The target is a bacterial glutaredoxin.

Target sequence: MKVNVIGSHLCTDTLYALVKLKDKKIEVEFEDISSSFPSLKAFLKARENNPIYNNVKKNGGIGIPFFTLEDGTRTFELDEVLKKIMED

Starting nanobody, numbered sequentially along the chain: QVQLVESGGGVVQAGGSLRLSCAASGSTSGIVIMAWYRQAPGNVRRLVAAIRVSRGRTNYEDSVRGRFTISRDNAENTVSLQMNSLKPEDTAIYYCNVEQLSPSGTEVDNSWGQGTQVTVSS

The two are predicted to dock like this:
């Protein structure tokens, strides 16, 4: 299973998620928005245009980490990702 | 290293209430989750409630949902567990737990308190 993580190496929640996903026999792809302007710009464009970010924007949050799984799961919740991995 | 000190345990009659408190001291940067576990005699230690530091999101074991409330004080790195409508089956040693990201950001460390006894008599 492949998991895409959009986040930042400056974000404690992102780093925690990366550690918890390590050694789960999954491929983790990390998009670090603090490491490149293209990654940051792509994230900001997605955040602007995707309704999943509506509550995040309303509450003044950044919206990281954000998880996308091969099965189409898209979530801010690491616990949901971990549960899906265990179901496999 | 984080040191955890629990308080607030004791003996109470069924239907009563107790409030547990846990103070974290030492190297407290990087704390991600603060939680309460419990262990009844002859059983494994099990999660009771957890709270995420950054977003305040809470999680509860089904048997305590609606009766117990976990809360955190950012300024003092203190987590509390308000336990209402206590039942004899809530009798256990309650442990404070902290999950903390290592300074390098590559490992998660678990720290545990010494435990505090909660006894609910019927």
């Amino acid at each position: 299973m492949k998991v895409n993580v959009i986040g930042s190496h400056l974000c404690t929640d992102t780093l925690y998620a990366l550690v918890k996903l390590k050694d789960k026999k999954i491929e983790v792809e990390f998009e670090d928005i603090s490491s490149s302007f293209p990654s940051l710009k792509a994230f900001l464009k997605a955040r602007e245009n995707n309704p999943i970010y509506n509550n995040v924007k309303k509450n003044g949050g950044i919206g990281i980490p954000f998880f996308t799984l091969e099965d189409g799961t898209r979530t801010f919740e690491l616990d949901e990702v971990l549960k899906k991995i265990m179901e496999d | 290293q984080v040191q955890l000190v629990e308080s607030g345990g004791g003996v109470v009659q069924a239907g009563g209430s107790l409030r547990l408190s846990c103070a974290a001291s030492g190297s407290t940067s990087g704390i991600v989750i603060m939680a309460w576990y419990r262990q009844a005699p002859g059983n494994v230690r099990r999660l009771v409630a957890a709270i995420r530091v950054s977003r305040g999101r809470t999680n509860y074991e089904d048997s305590v949902r609606g009766r117990f409330t976990i809360s955190r004080d950012n300024a003092e790195n203190t987590v509390s567990l308000q336990m209402n409508s206590l039942k004899p089956e809530d009798t256990a040693i309650y442990y404070c737990n902290v999950e903390q990201l290592s300074p390098s950001g590559t490992e998660v460390d678990n720290s545990w308190g010494q435990g505090t006894q909660v006894t609910v008599s019927s």

Every structure we discuss, and every gain, loss or tie in binding, is a computational estimate rather than a measurement.

## Variant 1

We begin with V32->I/S54->R/R55->S/G105->L on the starting nanobody, our template. V32 in CDR1 rests against target Y16. In CDR2, S54 hydrogen-bonds to target D13, while R55 forms a salt bridge with D13 and a hydrogen bond to the target's I64 backbone. G105 in CDR3 grazes target L15 and V19.

Were the binder to take on these mutations, the predicted result would be a loss of binding. No reliable pose emerges, so we cannot read new contacts or single out a cause.

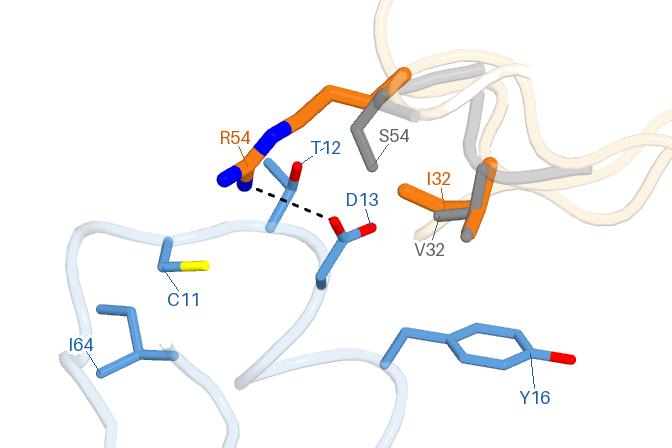
V32->I and S54->R near target T12, D13, Y16 and I64, with old side chains gray, new ones orange and target residues blue. Here and below, any dashes link polar atoms that lie close in one sampled model; only those that persist from model to model count as bonds in the text.

## Variant 2

Next is V108->L alone, in CDR3, where the valine sits against target Y16 and V19.

This variant is predicted to engage the target less strongly than the template does, and its placement is uncertain. Both side chains are hydrophobic, so shape is the likely issue: the longer leucine may not fit where valine does.

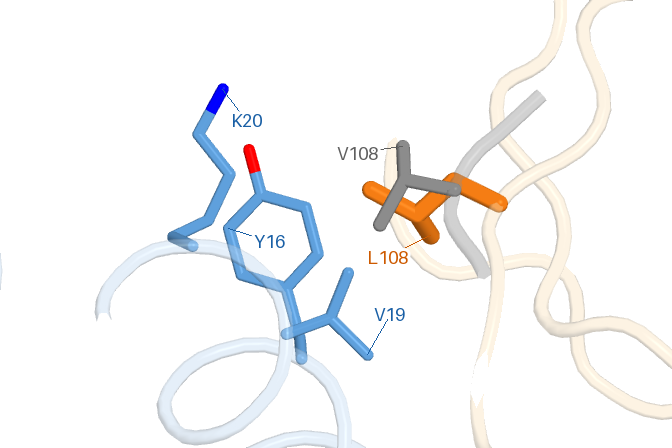
V108->L beside target Y16, V19 and K20.

## Variant 3

Now consider V32->A/R57->S/G105->F/D109->K. V32 touches target Y16, and R57 in CDR2 lies along target E77 in a salt bridge. G105 is at the fringe of the interface, and D109 has no lasting partner.

With these mutations, the modelled complex seems more loosely bound. There is no trustworthy pose, though shortening the side chains at 32 and 57 could plausibly cost packing and charge pairing.

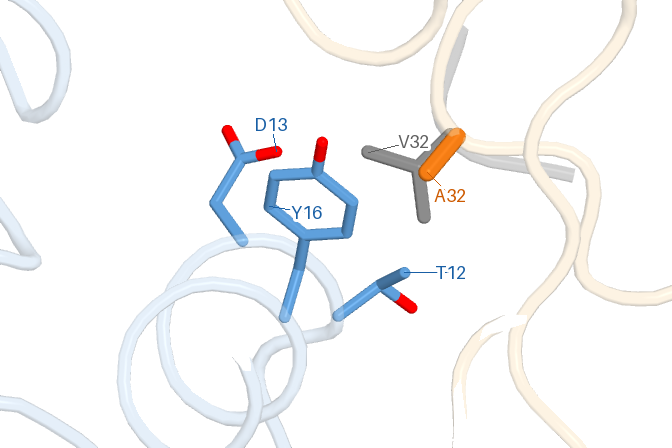
V32->A near target T12, D13 and Y16.

## Variant 4

I33->F/R55->F/L101->Y/T106->W brings in aromatic rings. I33 in CDR1 leans on target Y16, and R55 pairs with target D13. In CDR3, L101 covers target T12 and L15, while T106 brushes target V19 and K22.

Adopting this set would bring a large predicted loss of binding. The model cannot place the binder confidently. So much added bulk may crowd the target helix, but no single ring can be blamed.

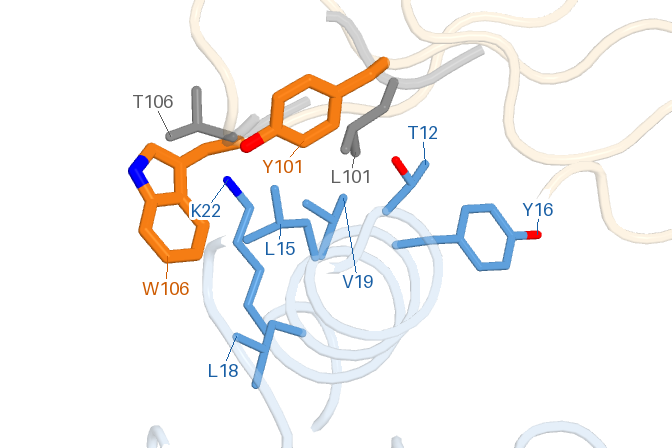
T106->W and L101->Y near target T12, L15, Y16, V19 and K22.

## Variant 5

In V32->I/I33->V/E107->K/N110->D, the first two positions both contact target Y16. In CDR3, E107 only skims target V19, and N110 makes no steady contact.

This variant is expected to engage the target far less strongly than the template, and it has no dependable pose. Reshaped packing around Y16 and rearranged CDR3 charges are both possible causes.

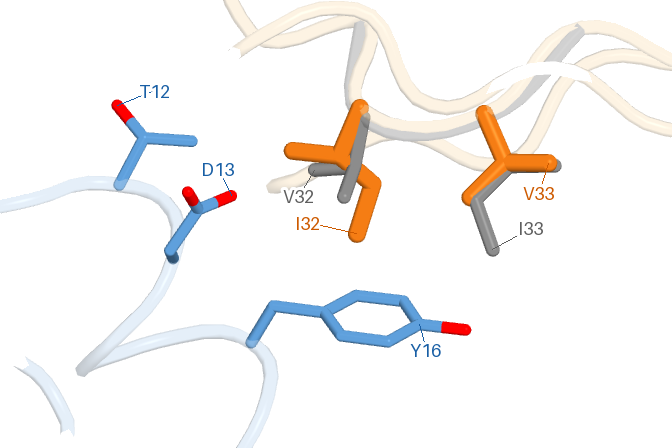
V32->I and I33->V laid onto the template's pose, near target T12, D13 and Y16.

## Variant 6

Take I33->V/R55->T/E99->S/V108->I. I33 and V108 touch target Y16, and R55 pairs with target D13. E99 in CDR3 lies against Y16, hydrogen-bonds to it and forms a salt bridge with target K20.

With these mutations, the predicted complex seems far more loosely bound. Its geometry is unresolved, but serine lacks glutamate's reach and charge, and changing several neighbors of Y16 together probably adds to the cost.

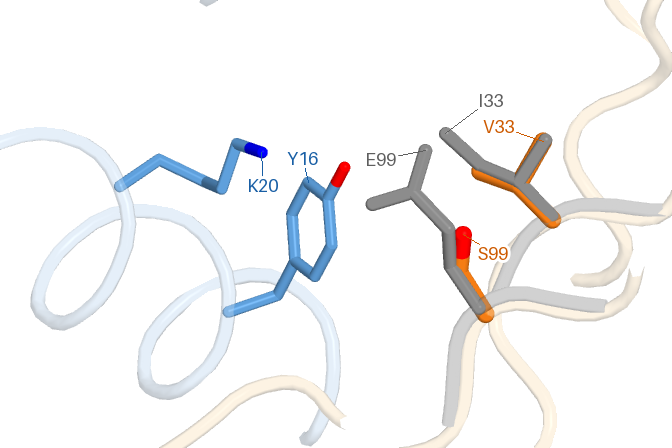
E99->S and I33->V laid onto the template's pose, near target Y16 and K20.

## Variant 7

L101->N changes only the CDR3 leucine that covers target T12 and L15.

Were the binder to take it on, the computed result would be a large loss of binding. No convincing pose remains, and this time we can assign the effect to one position. Asparagine is close to leucine in size but polar, which suggests this patch needs a hydrophobic partner.

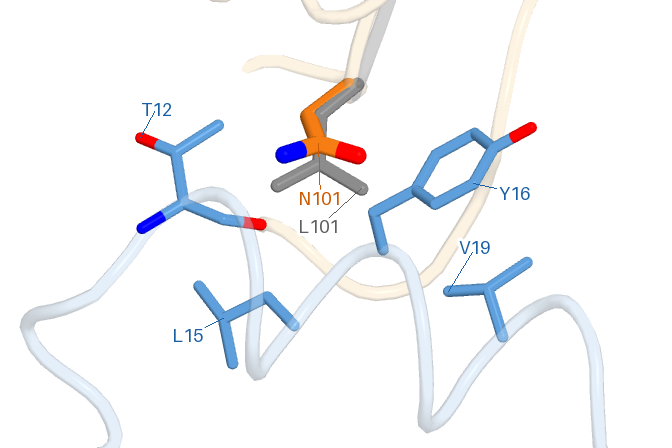
L101->N laid onto the template's pose, near target T12, L15, Y16 and V19.

## Variant 8

Next comes V32->W/R55->H/E99->F/T106->E. V32 and E99 both meet target Y16, with E99 also pairing with target K20. R55 pairs with target D13, and T106 is peripheral.

The variant is predicted to engage the target much less strongly than the template, with no reliable placement. Large rings may crowd Y16, and phenylalanine cannot offer K20 a negative charge.

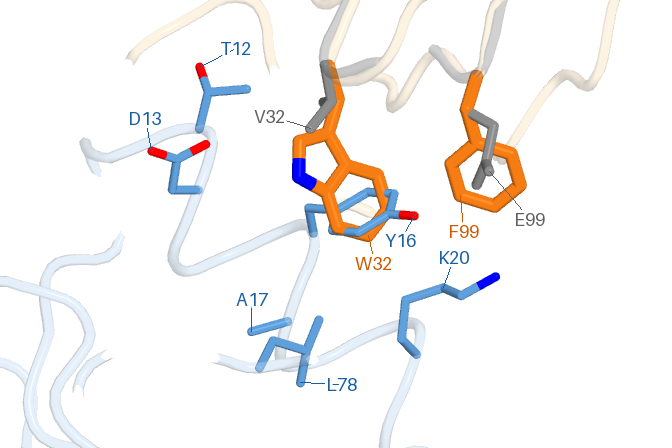
E99->F and V32->W laid onto the template's pose, near target D13, Y16 and K20.

## Variant 9

R52->T/S54->N/R55->E/R57->K stays within CDR2. R52 grazes target D13, S54 and R55 make polar contacts with it, and R57 pairs with target E77.

With this loop rewritten, the modelled complex seems far more loosely bound. We have no firm pose, but removing positive charge and putting a glutamate near D13 could well repel this acidic surface.

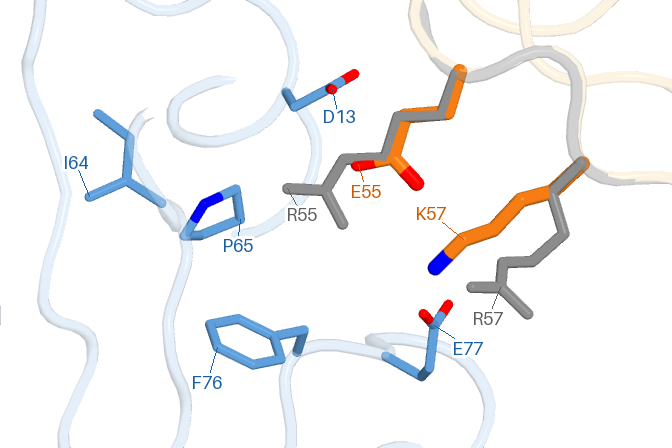
R55->E and R57->K laid onto the template's pose, near target D13, I64, F76 and E77.

## Variant 10

Now we have I33->E/R52->H/R55->K/E107->D. I33 rests on target Y16, R52 and R55 face target D13, and E107 lightly touches target V19.

Taking these on would produce a predicted loss of binding. The new contacts cannot be established. One possibility is that a negative charge at 33 suits its surroundings poorly, though that mutation is not isolated.

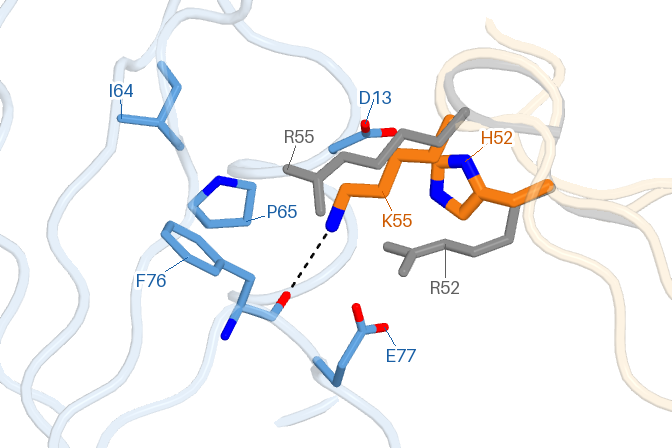
R55->K and R52->H near target D13, I64, F76 and E77.

## Variant 11

T106->Q lengthens a polar CDR3 residue that has only glancing contact with target V19 and K22.

This variant is predicted to engage the target about as strongly as the template, which we keep. Glutamine brushes the same residues, presumably too lightly to matter.

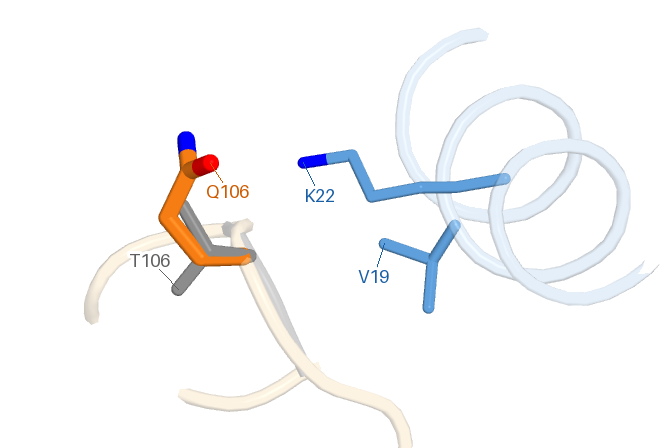
T106->Q beside target V19 and K22.

## Variant 12

Consider I33->R/R52->Y/N59->H/G105->F. I33 touches target Y16, R52 grazes target D13, and N59 in CDR2 has no stable partner. G105 just reaches target L15 and V19.

With these mutations, the modelled complex seems more tightly bound, and this becomes the template. R33 keeps the Y16 contact and adds a salt bridge to target D79. Y52 lies against both residues and hydrogen-bonds to D79, while H59 also meets D79 and F105 settles on L15. The likely gain comes from recruiting D79 and adding hydrophobic cover, though the credit belongs to the set.

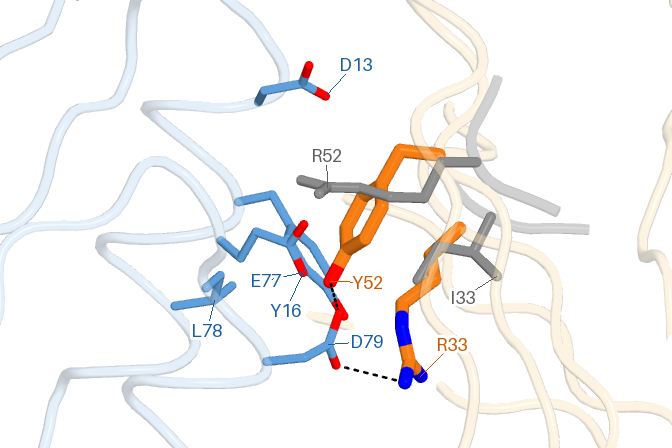
R52->Y and I33->R near target D13, Y16, E77 and D79.

## Variant 13

On this template we make V32->I/R55->S/S102->T/T106->Q. V32 touches target T12 and Y16, and R55 still holds target D13 and the I64 backbone. S102 has no steady contact, and T106 makes a backbone hydrogen bond with target K22.

Were the binder to take these on, the predicted result would be an improvement, so we carry them all forward. I32 extends its packing to D13, Q106 hydrogen-bonds to K22, and R57 gains contact with target F76. T102 remains unengaged.

Notice that S55 only grazes D13, and S54 loses its hydrogen bond there. Those polar contacts appear dispensable now, perhaps because D79 provides an anchor. V32->I and R55->S were also in variant 1, so a mutation's company matters.

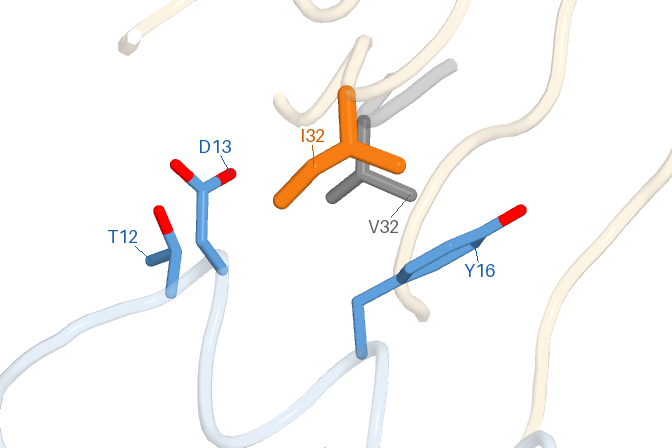
V32->I near target T12, D13 and Y16.

## Variant 14

I32->A/R33->V/Y52->G/H59->N shrinks side chains in CDR1 and CDR2. I32 covers target T12, D13 and Y16. R33 and Y52 each span target Y16 and D79, and H59 rests on D79.

This variant is predicted to engage the target far less strongly than the template. It has no credible pose, plausibly because the support for both Y16 and D79 is stripped away together.

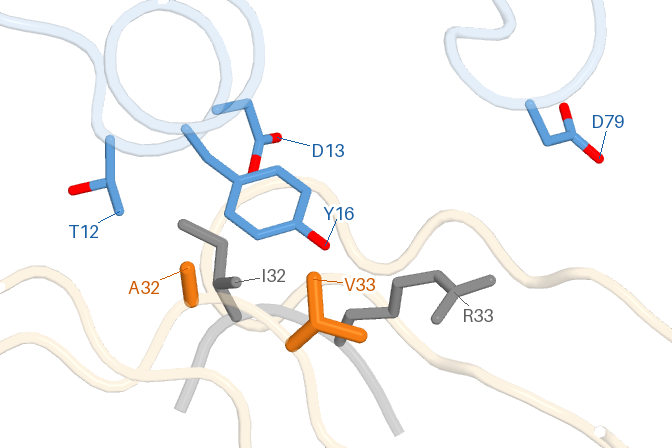
I32->A and R33->V near target T12, D13, Y16 and D79.

## Variant 15

I32->A/R33->V/F105->Y/Q106->T repeats those CDR1 mutations, at the residues meeting target T12, D13, Y16 and D79. In CDR3, F105 lies on target L15 and Q106 hydrogen-bonds to target K22.

With this set, the computed complex seems far more loosely bound. A32 and V33 retain only Y16. The salt bridge to D79 disappears, as does the hydrogen bond from the unmutated Y52. Y105 and T106 keep their partners, which points toward CDR1 as the cause. New contacts from Y52 and S55 to D13, and from R57 to target E77, apparently do not compensate.

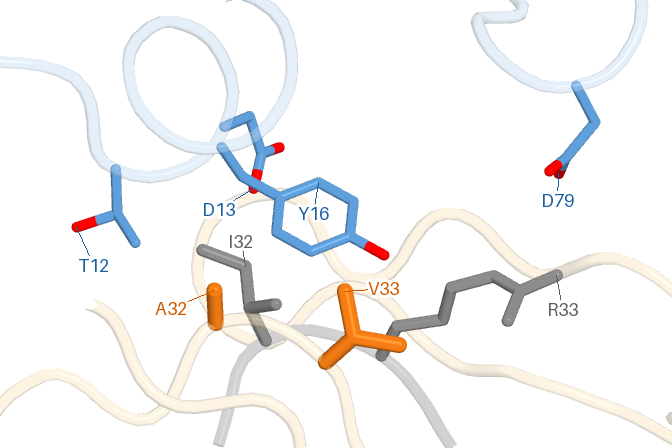
I32->A and R33->V near target T12, D13, Y16 and D79.

## Variant 16

N110->S changes a CDR3 residue with no persistent target contact.

Making this mutation would give a predicted improvement in binding, and it joins the template. S110 does not engage the target either. Elsewhere, framework L47 meets target D79 and H59 hydrogen-bonds to target E77, while Q106 keeps only a backbone hydrogen bond with target K22. The loop may settle differently, but contacts at 110 do not explain the gain.

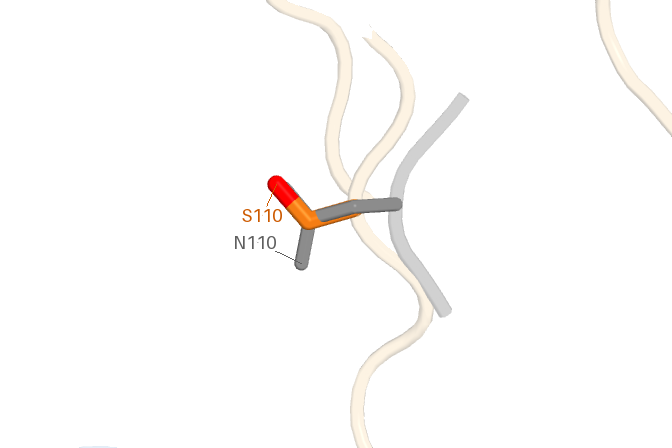
N110->S, with no target residue close enough to be drawn.

## Variant 17

In I32->W/E99->Q/L101->Y/Q106->W, the original I32, E99 and L101 all touch target Y16. E99 also pairs with target K20, L101 covers target T12 and L15, and Q106 has its backbone link to target K22.

The variant is expected to engage the target far less strongly than the template, and no secure pose is found. Crowding along the helix and loss of the charge facing K20 are both plausible reasons.

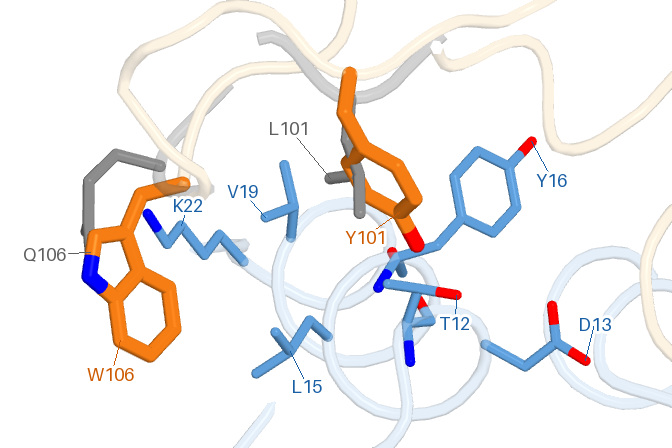
L101->Y and Q106->W laid onto the template's pose, near target T12, L15, Y16, V19 and K22.

## What the target wants

The best design is variant 16, carrying V32->I/I33->R/R52->Y/R55->S/N59->H/S102->T/G105->F/T106->Q/N110->S. Its predicted binding is far better than the starting nanobody's, although the modelled interface is only moderately confident.

Final sequence: QVQLVESGGGVVQAGGSLRLSCAASGSTSGIIRMAWYRQAPGNVRRLVAAIYVSSGRTHYEDSVRGRFTISRDNAENTVSLQMNSLKPEDTAIYYCNVEQLTPSFQEVDSSWGQGTQVTVSS

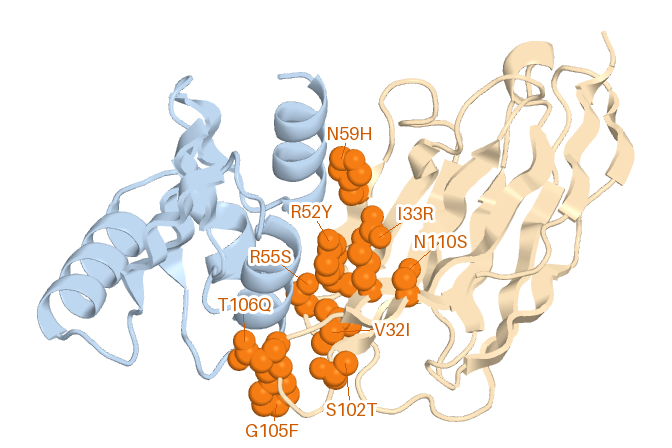
The final complex, with the target pale blue, the binder pale orange and side chains that differ from the start as orange spheres.

The predictions favor a close hydrophobic fit around the target helix bearing T12, L15, Y16 and V19. On the binder, that means isoleucine at 32, leucine at 101, valine at 108 and phenylalanine at 105. Single mutations give the clearest warnings: avoid asparagine at 101 and leucine at 108. Alanine or tryptophan at 32, and tyrosine at 101, appear only in combinations with weaker predicted binding.

Around that core, the predictions favor complementary charges and hydrogen bonds. Binder E99 serves target Y16 and K20, and every combination replacing it fares much worse. Binder R33 and Y52 link Y16 to target D79, supported by L47 and H59. Further out, binder R57 rests on target F76, and framework E61 and D62 pair with target K83.

Once D79 is engaged, a small polar residue can serve at binder position 55, and serine is preferred to asparagine at 110 for reasons that remain unclear. Above all, the predictions favor holding Y16 and D79 together, with a long, positively charged side chain at 33 and a hydrogen-bonding aromatic at 52.